# A minibinder against catechol 2,3-dioxygenase

The target, a bacterial catechol 2,3-dioxygenase: MGFTIDRVDHIVINCSDLDATVAWYQRVLGLEREEFAYGEHTHVALKYGRQKFNVRPTGTAHWWSVDNDTPGTLDICLISTDPIEAVVGHLKACGVEIAKGPVAQIGALGPMTSVYFYDPDHNLIEVAVYP

The 94-residue starting binder: GKLLKISKKVFEKILKIKIEAAKEEGKEVKYDIINGWLIVYAEGLELSEEDIEKIREILKEELGKEYKILNVVLLAKVDENGNIQETSYVRIIN

Co-folded model of the target and the binder:
Amino acid sequence: MGFTIDRVDHIVINCSDLDATVAWYQRVLGLEREEFAYGEHTHVALKYGRQKFNVRPTGTAHWWSVDNDTPGTLDICLISTDPIEAVVGHLKACGVEIAKGPVAQIGALGPMTSVYFYDPDHNLIEVAVYP
Amino acid sequence: GKLLKISKKVFEKILKIKIEAAKEEGKEVKYDIINGWLIVYAEGLELSEEDIEKIREILKEELGKEYKILNVVLLAKVDENGNIQETSYVRIIN
């Protein structure tokens, strides 16, 4: 093997409404909004840890991307270091319906506890905590 | 979202503020127990600036710091009999 992958740097989220999506992730997941230049355009990211989501309005012509940019096709697991019960309490207080969990799951590092819910475009969001 | 450790006394002070705020808005305070944790929240409750300031002052006195607050969730571990243990928590929503 001539190279090694270290980590995911970012993922593009295709959304139907940029401002609504950014506001939701800031409120519900506490992600940090960042603007960045993309040629002559300004794009928006949502930062967490050493990663980010680049938030792309579906159909943005100048933003070369996937063939199918339909919103709501993402299924992603995010790791929290808080107790899962605090995650549950936060989601409930935000009025976010929990689709599943807390439930035992197997993650990349072994057993974890997960809760599942949907973002505004019905992307499936899993927040999990390792023991 | 920070999970801050607080005394049971502070938990009860903040709870009283949330109960009164919920009553004024016609909202329900909910008390869920999950995996031995009591979780106290009020879905859709928007705290007034006055109530936010009261909570900020309580937390400043308890923890020595000022926090940006829009809302809070109260948490406590419960024993086998359902009694709240001395150590409680507050999660800041900002």

The site centered on the target helix from Ile84 to Cys94, with Asp82 and Pro83 leading in and Gly95 leading out. Its face mixed small residues (Ala86, Gly89, Ala93) with larger polar ones (Glu85, His90, Lys92), and the binder laid a β-sheet across it. All effects on binding described here, like the structures, were computed rather than measured. Each trial changed binder residues in the baseline, the best design up to that point.

## The central strands and the sheet's edge

Trial 1 combined Ile34Tyr, Trp37Lys and Glu43Met, and came out far behind the starting design in the prediction. Binder Ile34 and Trp37, on neighboring strands, had rested against target Glu85, with the tryptophan also hydrogen-bonding to it and covering Pro83. Binder Glu43 had met target Gly95 from a loop. The variant could not be placed reliably, so its contacts were unknown.

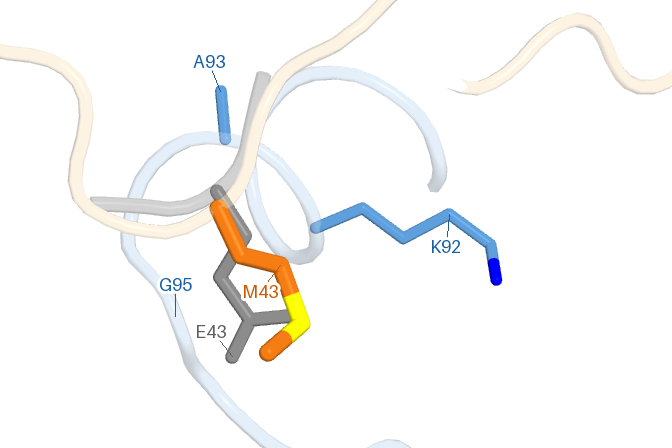
Glu43Met overlaid on the baseline pose, with the old side chain gray, the new one orange, and target Lys92, Ala93 and Gly95 blue. Each close-up shows one of several predicted models, with close polar atoms joined by dashes; the description keeps to bonds found in a majority of the models.

With Trp37Glu and Arg91Gln in trial 2, predicted affinity was much lower, and no dependable complex emerged. Arg91, on the binder's fifth strand, had formed a salt bridge with target Asp82 and lain along Ala86 and His90. Removing that charge while putting a carboxylate near target Glu85 plausibly suited this acidic patch poorly.

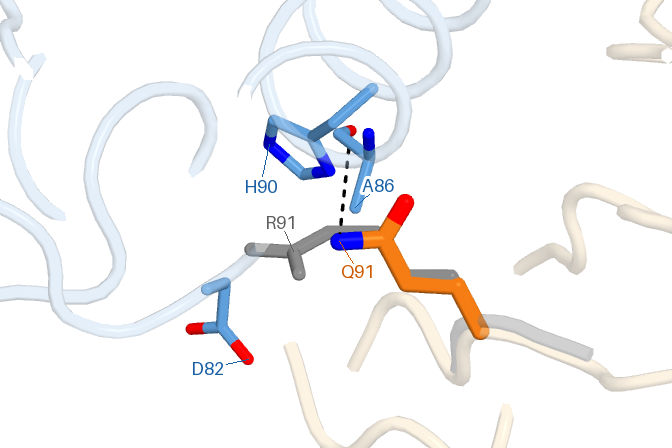
Arg91Gln beside target Asp82, Ala86 and His90.

In trial 3, Ile34Leu, Trp37Phe and Arg91Lys were strongly disfavored by the calculation, and the binder's position was uncertain. Each change kept its chemical class, although phenylalanine lacks the indole NH that can donate a hydrogen bond to target Glu85. That loss may have contributed, but it was not tested alone.

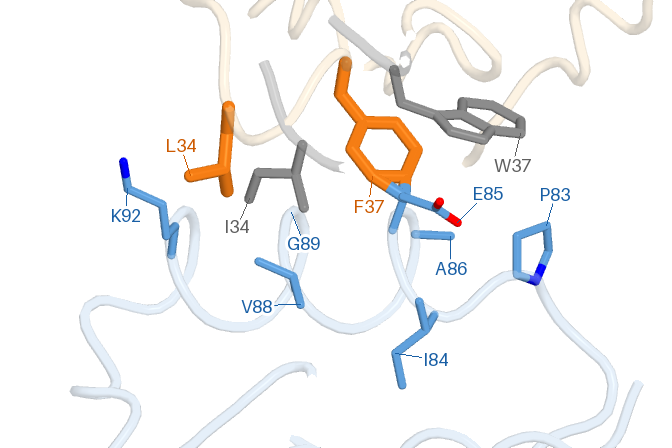
Trp37Phe and Ile34Leu near target Pro83, Glu85 and Val88.

Trial 4 brought Trp37Glu, Ala42Val and Ile93Asn, together expected to hurt greatly. Binder Ala42 had only grazed target Ala93, while binder Ile93 had leaned on target His90. No trustworthy arrangement resulted; repulsion from target Glu85 and the loss of nonpolar surface were both possible causes.

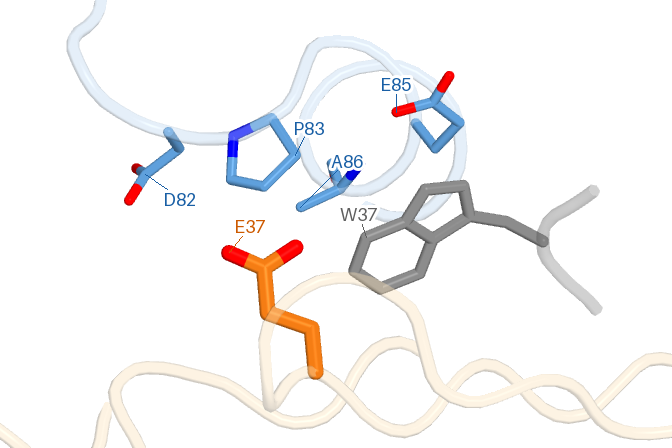
Trp37Glu overlaid on the baseline pose, with target Asp82, Pro83, Glu85 and Ala86.

Tyr41Leu, Arg91Ala and Ile93Lys put trial 5 far behind in the prediction. The binder gave up the ring that had lain against target Lys92 and Ala93, the charge paired with Asp82, and a branched hydrocarbon beside His90. The model offered no credible alternative fit.

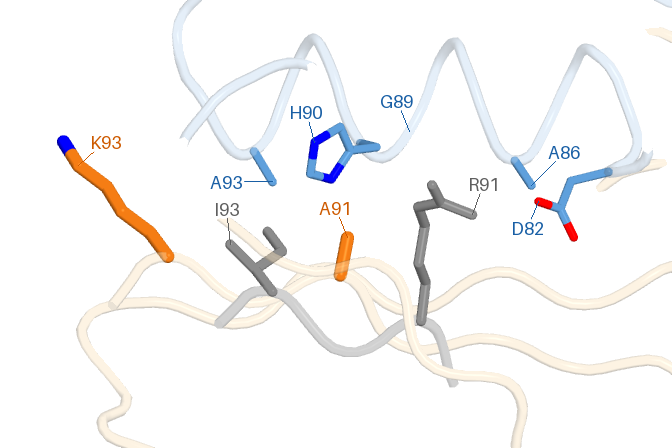
Arg91Ala and Ile93Lys facing target Asp82, Ala86 and His90.

## The two ends of the helix

Trial 6 paired Asp32Glu with Gly44Lys, and predicted affinity was higher. On the binder's second strand, the longer Glu32 kept the salt bridge to target Lys92 and also nestled against that residue. In the binder's loop, Gly44 had scarcely reached target Ala93, whereas Lys44 made a backbone-to-backbone hydrogen bond with it and touched Gly95. Either change could have supplied the gain, and both entered the baseline.

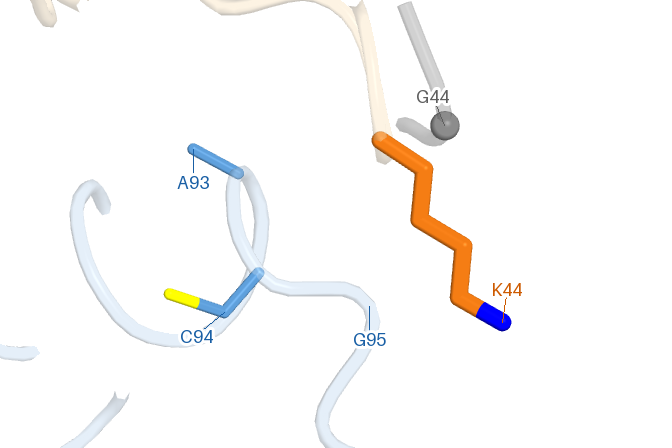
Gly44Lys next to target Ala93, Cys94 and Gly95.

Lys44Val and Arg91His, in trial 7, were heavily disfavored by the calculation, leaving no reliable complex. The β-branched valine may have disturbed the backbone bond to target Ala93, and histidine, short and mostly neutral, would be a poorer partner than arginine for target Asp82.

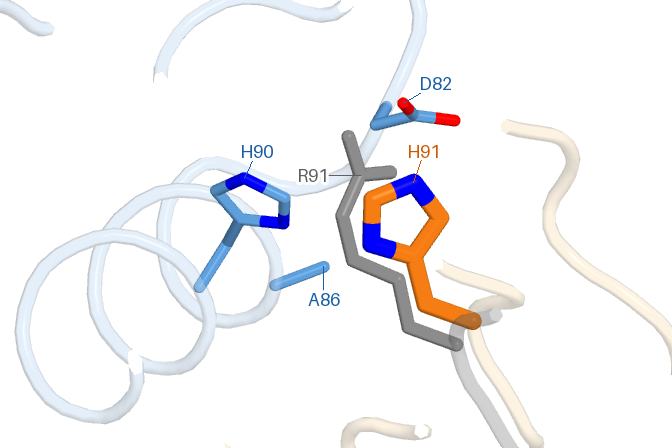
Arg91His overlaid on the baseline pose, with target Asp82, Ala86 and His90.

Trial 8 applied Ile34Leu and Arg91Lys, and predicted affinity was far lower, with the binder's placement unresolved. The old contacts did not explain this, since leucine could in principle still meet target Glu85 and lysine still pair with Asp82.

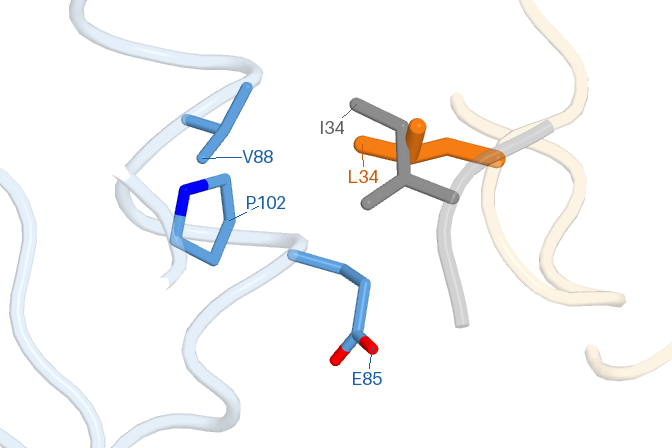
Ile34Leu among target Glu85, Val88 and Pro102.

## The helix face and its flanks

Tyr41Phe, Val73Pro and Leu75Ala made up trial 9 and were expected to hurt badly. Val73 and Leu75, on the binder's fourth strand, had covered target Gly89, Glu85 and Ala86. Proline interrupts a strand's hydrogen bonding, alanine fills less space, and phenylalanine drops the tyrosine hydroxyl. With no convincing structure, these remained candidate explanations.

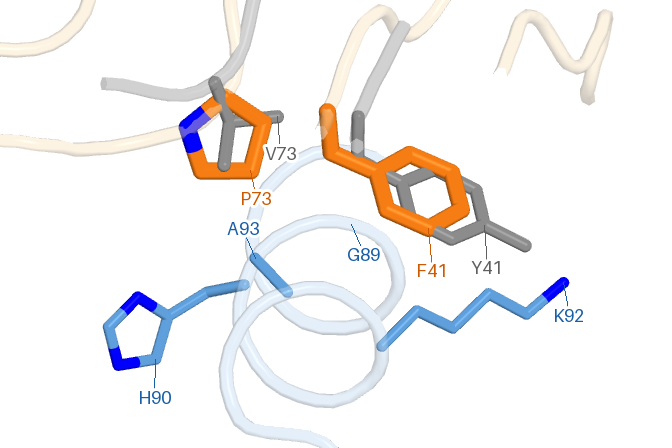
Tyr41Phe and Val73Pro opposite target Gly89, His90, Lys92 and Ala93.

Trial 10 introduced Ile34Leu, Leu70Tyr and Ile84Leu, and came out far ahead in the prediction. Binder Leu34 kept the contact with target Glu85 and added the nonpolar Val88. Binder position 70, previously without a steady partner, now set a tyrosine against target Arg27, which binder Ile93 also reached. Binder Leu84, in a loop, had no lasting contact, like the isoleucine before it. The broader footprint probably helped, though no change was isolated. All three joined the baseline.

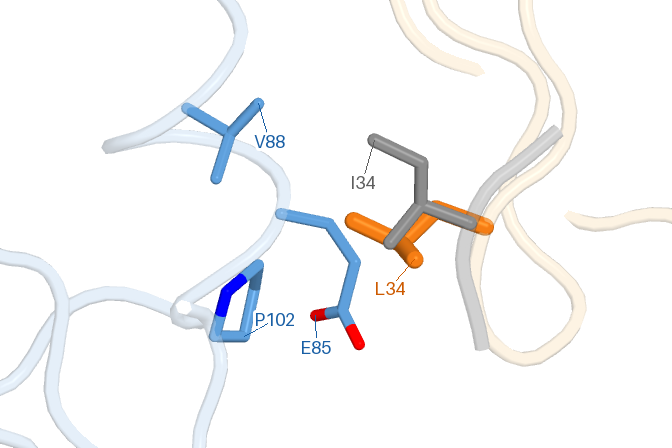
Ile34Leu with target Glu85, Val88 and Pro102.

For Glu32Pro and Ile93Lys in trial 11, predicted affinity was much lower and the docking uncertain. Proline removed the charge paired with target Lys92 and may have distorted its strand. Binder Ile93 had sat among target Arg27, His90 and Cys94, where a lysine might be repelled by the arginine.

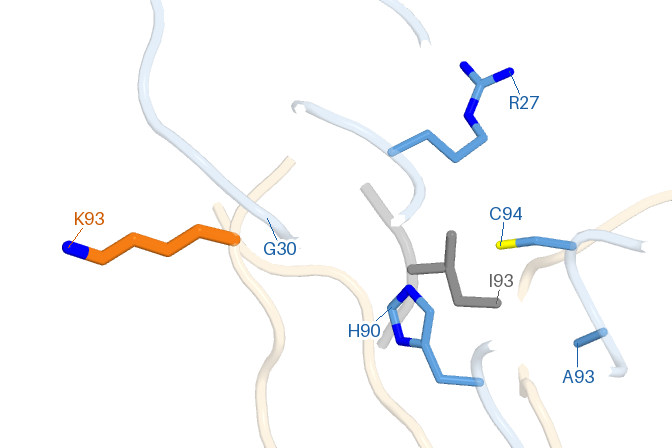
Ile93Lys overlaid on the baseline pose, near target Arg27, His90 and Cys94.

Trial 12 altered the binder's N-terminus with Gly1Lys and Lys2Gln, which the calculation strongly disfavored. Both original residues had merely brushed target Asp82, and the variant had no well-defined position, so the contacts left this large loss unexplained.

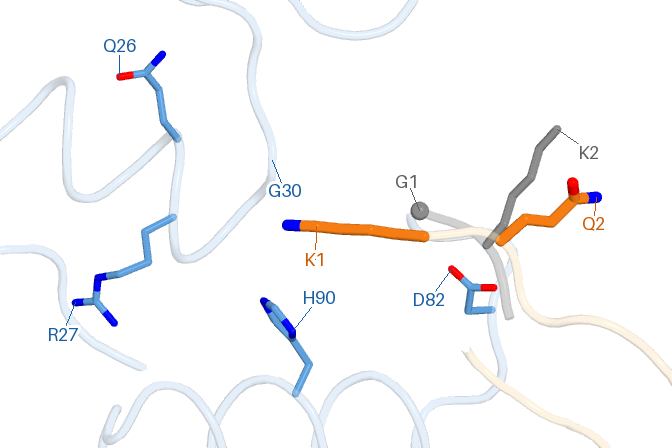
Gly1Lys and Lys2Gln with target Arg27, Asp82 and His90.

Tyr41Glu and Lys44Leu, in trial 13, came out far behind in the prediction. Binder Glu41 still touched target Lys92 but no longer Ala93, and binder Leu44 kept Gly95 but lost the backbone bond to Ala93. Binder Leu34 and Glu43 also parted from target Val88 and Gly95, respectively. The grip on the helix's end appeared to have loosened.

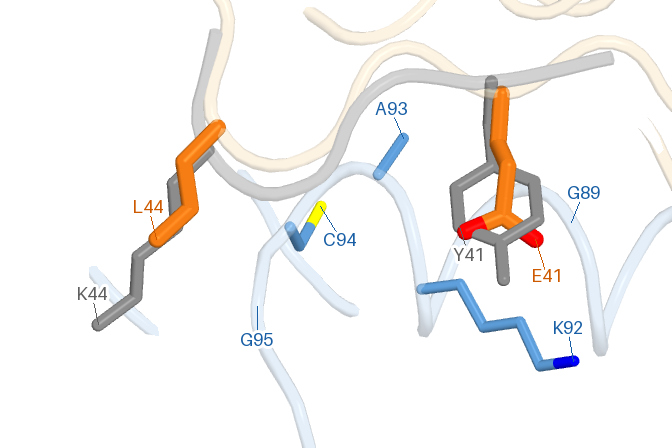
Lys44Leu and Tyr41Glu around target Lys92, Ala93 and Gly95.

In trial 14, Tyr41Ala, Leu75Phe and Arg91Trp were expected to hurt severely. Binder Ala41 hardly reached the helix. Binder Trp91 kept arginine's neighbors and a hydrogen bond to target His90, but lost the salt bridge. Binder Phe75 gained target Glu85 and binder Leu34 gained target Pro102, yet the binder's Trp37 lost its Pro83 contact and Glu85 hydrogen bond, and its Glu43 left Gly95. Redistributing bulk may have shifted the sheet.

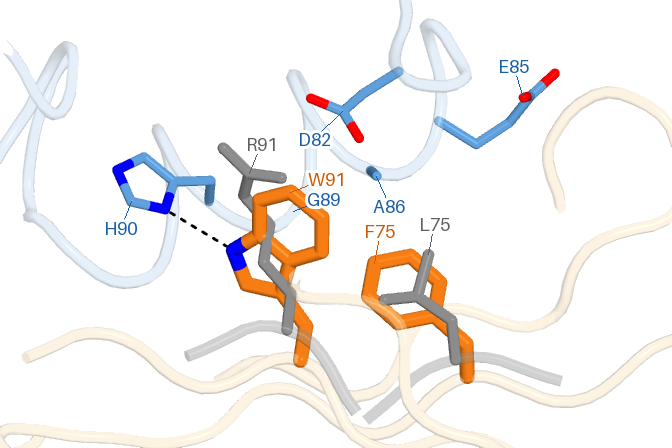
Arg91Trp and Leu75Phe over target Asp82, Glu85, Ala86 and His90.

Trial 15 tested Glu43Ile with Val73Tyr, and predicted affinity was far lower. Binder Ile43 only skimmed the target. Binder Tyr73 met target His90 and Ala93 instead of Gly89, and although binder Lys44 gained target Cys94, binder Arg91 lost Ala86 and His90. The ring was probably too large for the space over the glycine.

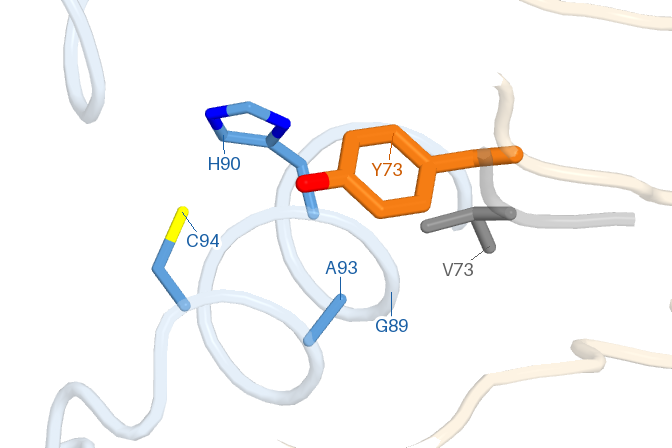
Val73Tyr beside target Gly89, His90, Ala93 and Cys94.

## Around target Asp82

Lys18Met and Arg91Lys, in trial 16, were favored by the calculation and passed into the baseline. Position 18, on the binder's helix, had no steady target contact before or after. Binder Lys91 reproduced arginine's contacts, including the Asp82 salt bridge and His90 hydrogen bond, while binder Lys44 and Leu75 picked up target Cys94 and Glu85, respectively. Neither change could be credited alone. This design contained both changes from trial 8, suggesting that their effect depended on the surrounding sequence.

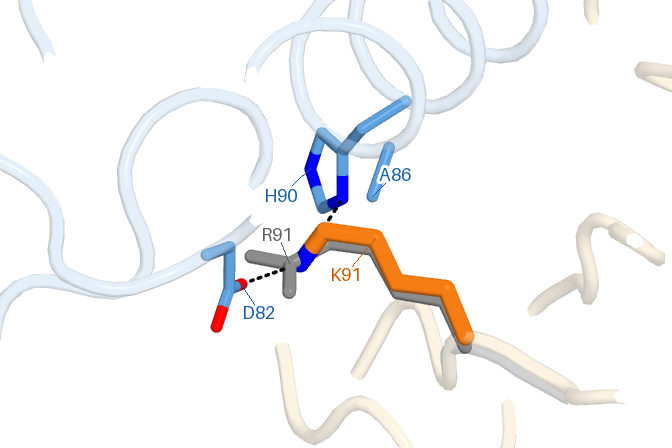
Arg91Lys facing target Asp82, Ala86 and His90.

Trial 17 combined Leu3Arg with Ile39Leu and came out behind in the prediction. On the binder's first strand, Arg3 kept target Pro83, lost Ala86 and formed a salt bridge with Asp82, while binder Lys91 lost its own, perhaps through competition. Binder Leu39 added target Val88 to Glu85, but binder Glu43 and Leu75 lost Gly95 and Glu85, respectively.

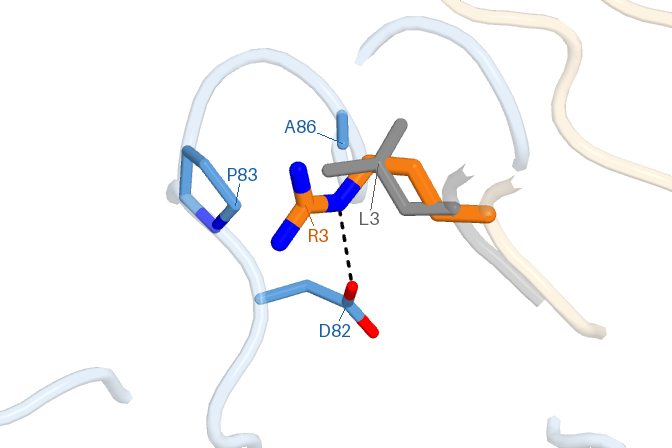
Leu3Arg near target Asp82, Pro83 and Ala86.

## The whole interface

The best design came from trial 16 and stood far ahead of the start in the prediction. It carried Lys18Met, Asp32Glu, Ile34Leu, Gly44Lys, Leu70Tyr, Ile84Leu and Arg91Lys, and its interface was modelled with confidence.

Its sequence: GKLLKISKKVFEKILKIMIEAAKEEGKEVKYEILNGWLIVYAEKLELSEEDIEKIREILKEELGKEYKIYNVVLLAKVDENGNLQETSYVKIIN

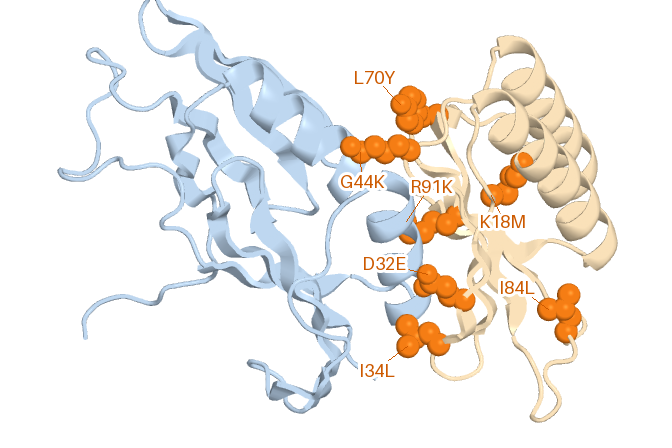
The final complex, with the target pale blue, the binder pale orange, and side chains that differ from the start as orange spheres.

The predictions favored moderately sized nonpolar side chains at binder positions 3, 34, 39, 73 and 75, along the target's Pro83 and helix face. Around them, the preferred binder set Trp37 and Asn35 to hydrogen-bond with target Glu85, Tyr41 over target Lys92 and Ala93, and Tyr70 and Ile93 against target Arg27. Polar anchors held both ends: a long, positive side chain at binder position 91 for target Asp82, an acid at position 32 for target Lys92, and a backbone hydrogen bond from position 44 to target Ala93.

The calculation disfavored designs that replaced binder Trp37, Tyr41 or the first two residues, neutralized position 91, made position 93 polar, put proline in a strand, set large rings at 73 or 75, or added a rival for target Asp82. Because the changes always came in groups, each of these preferences remained an inference.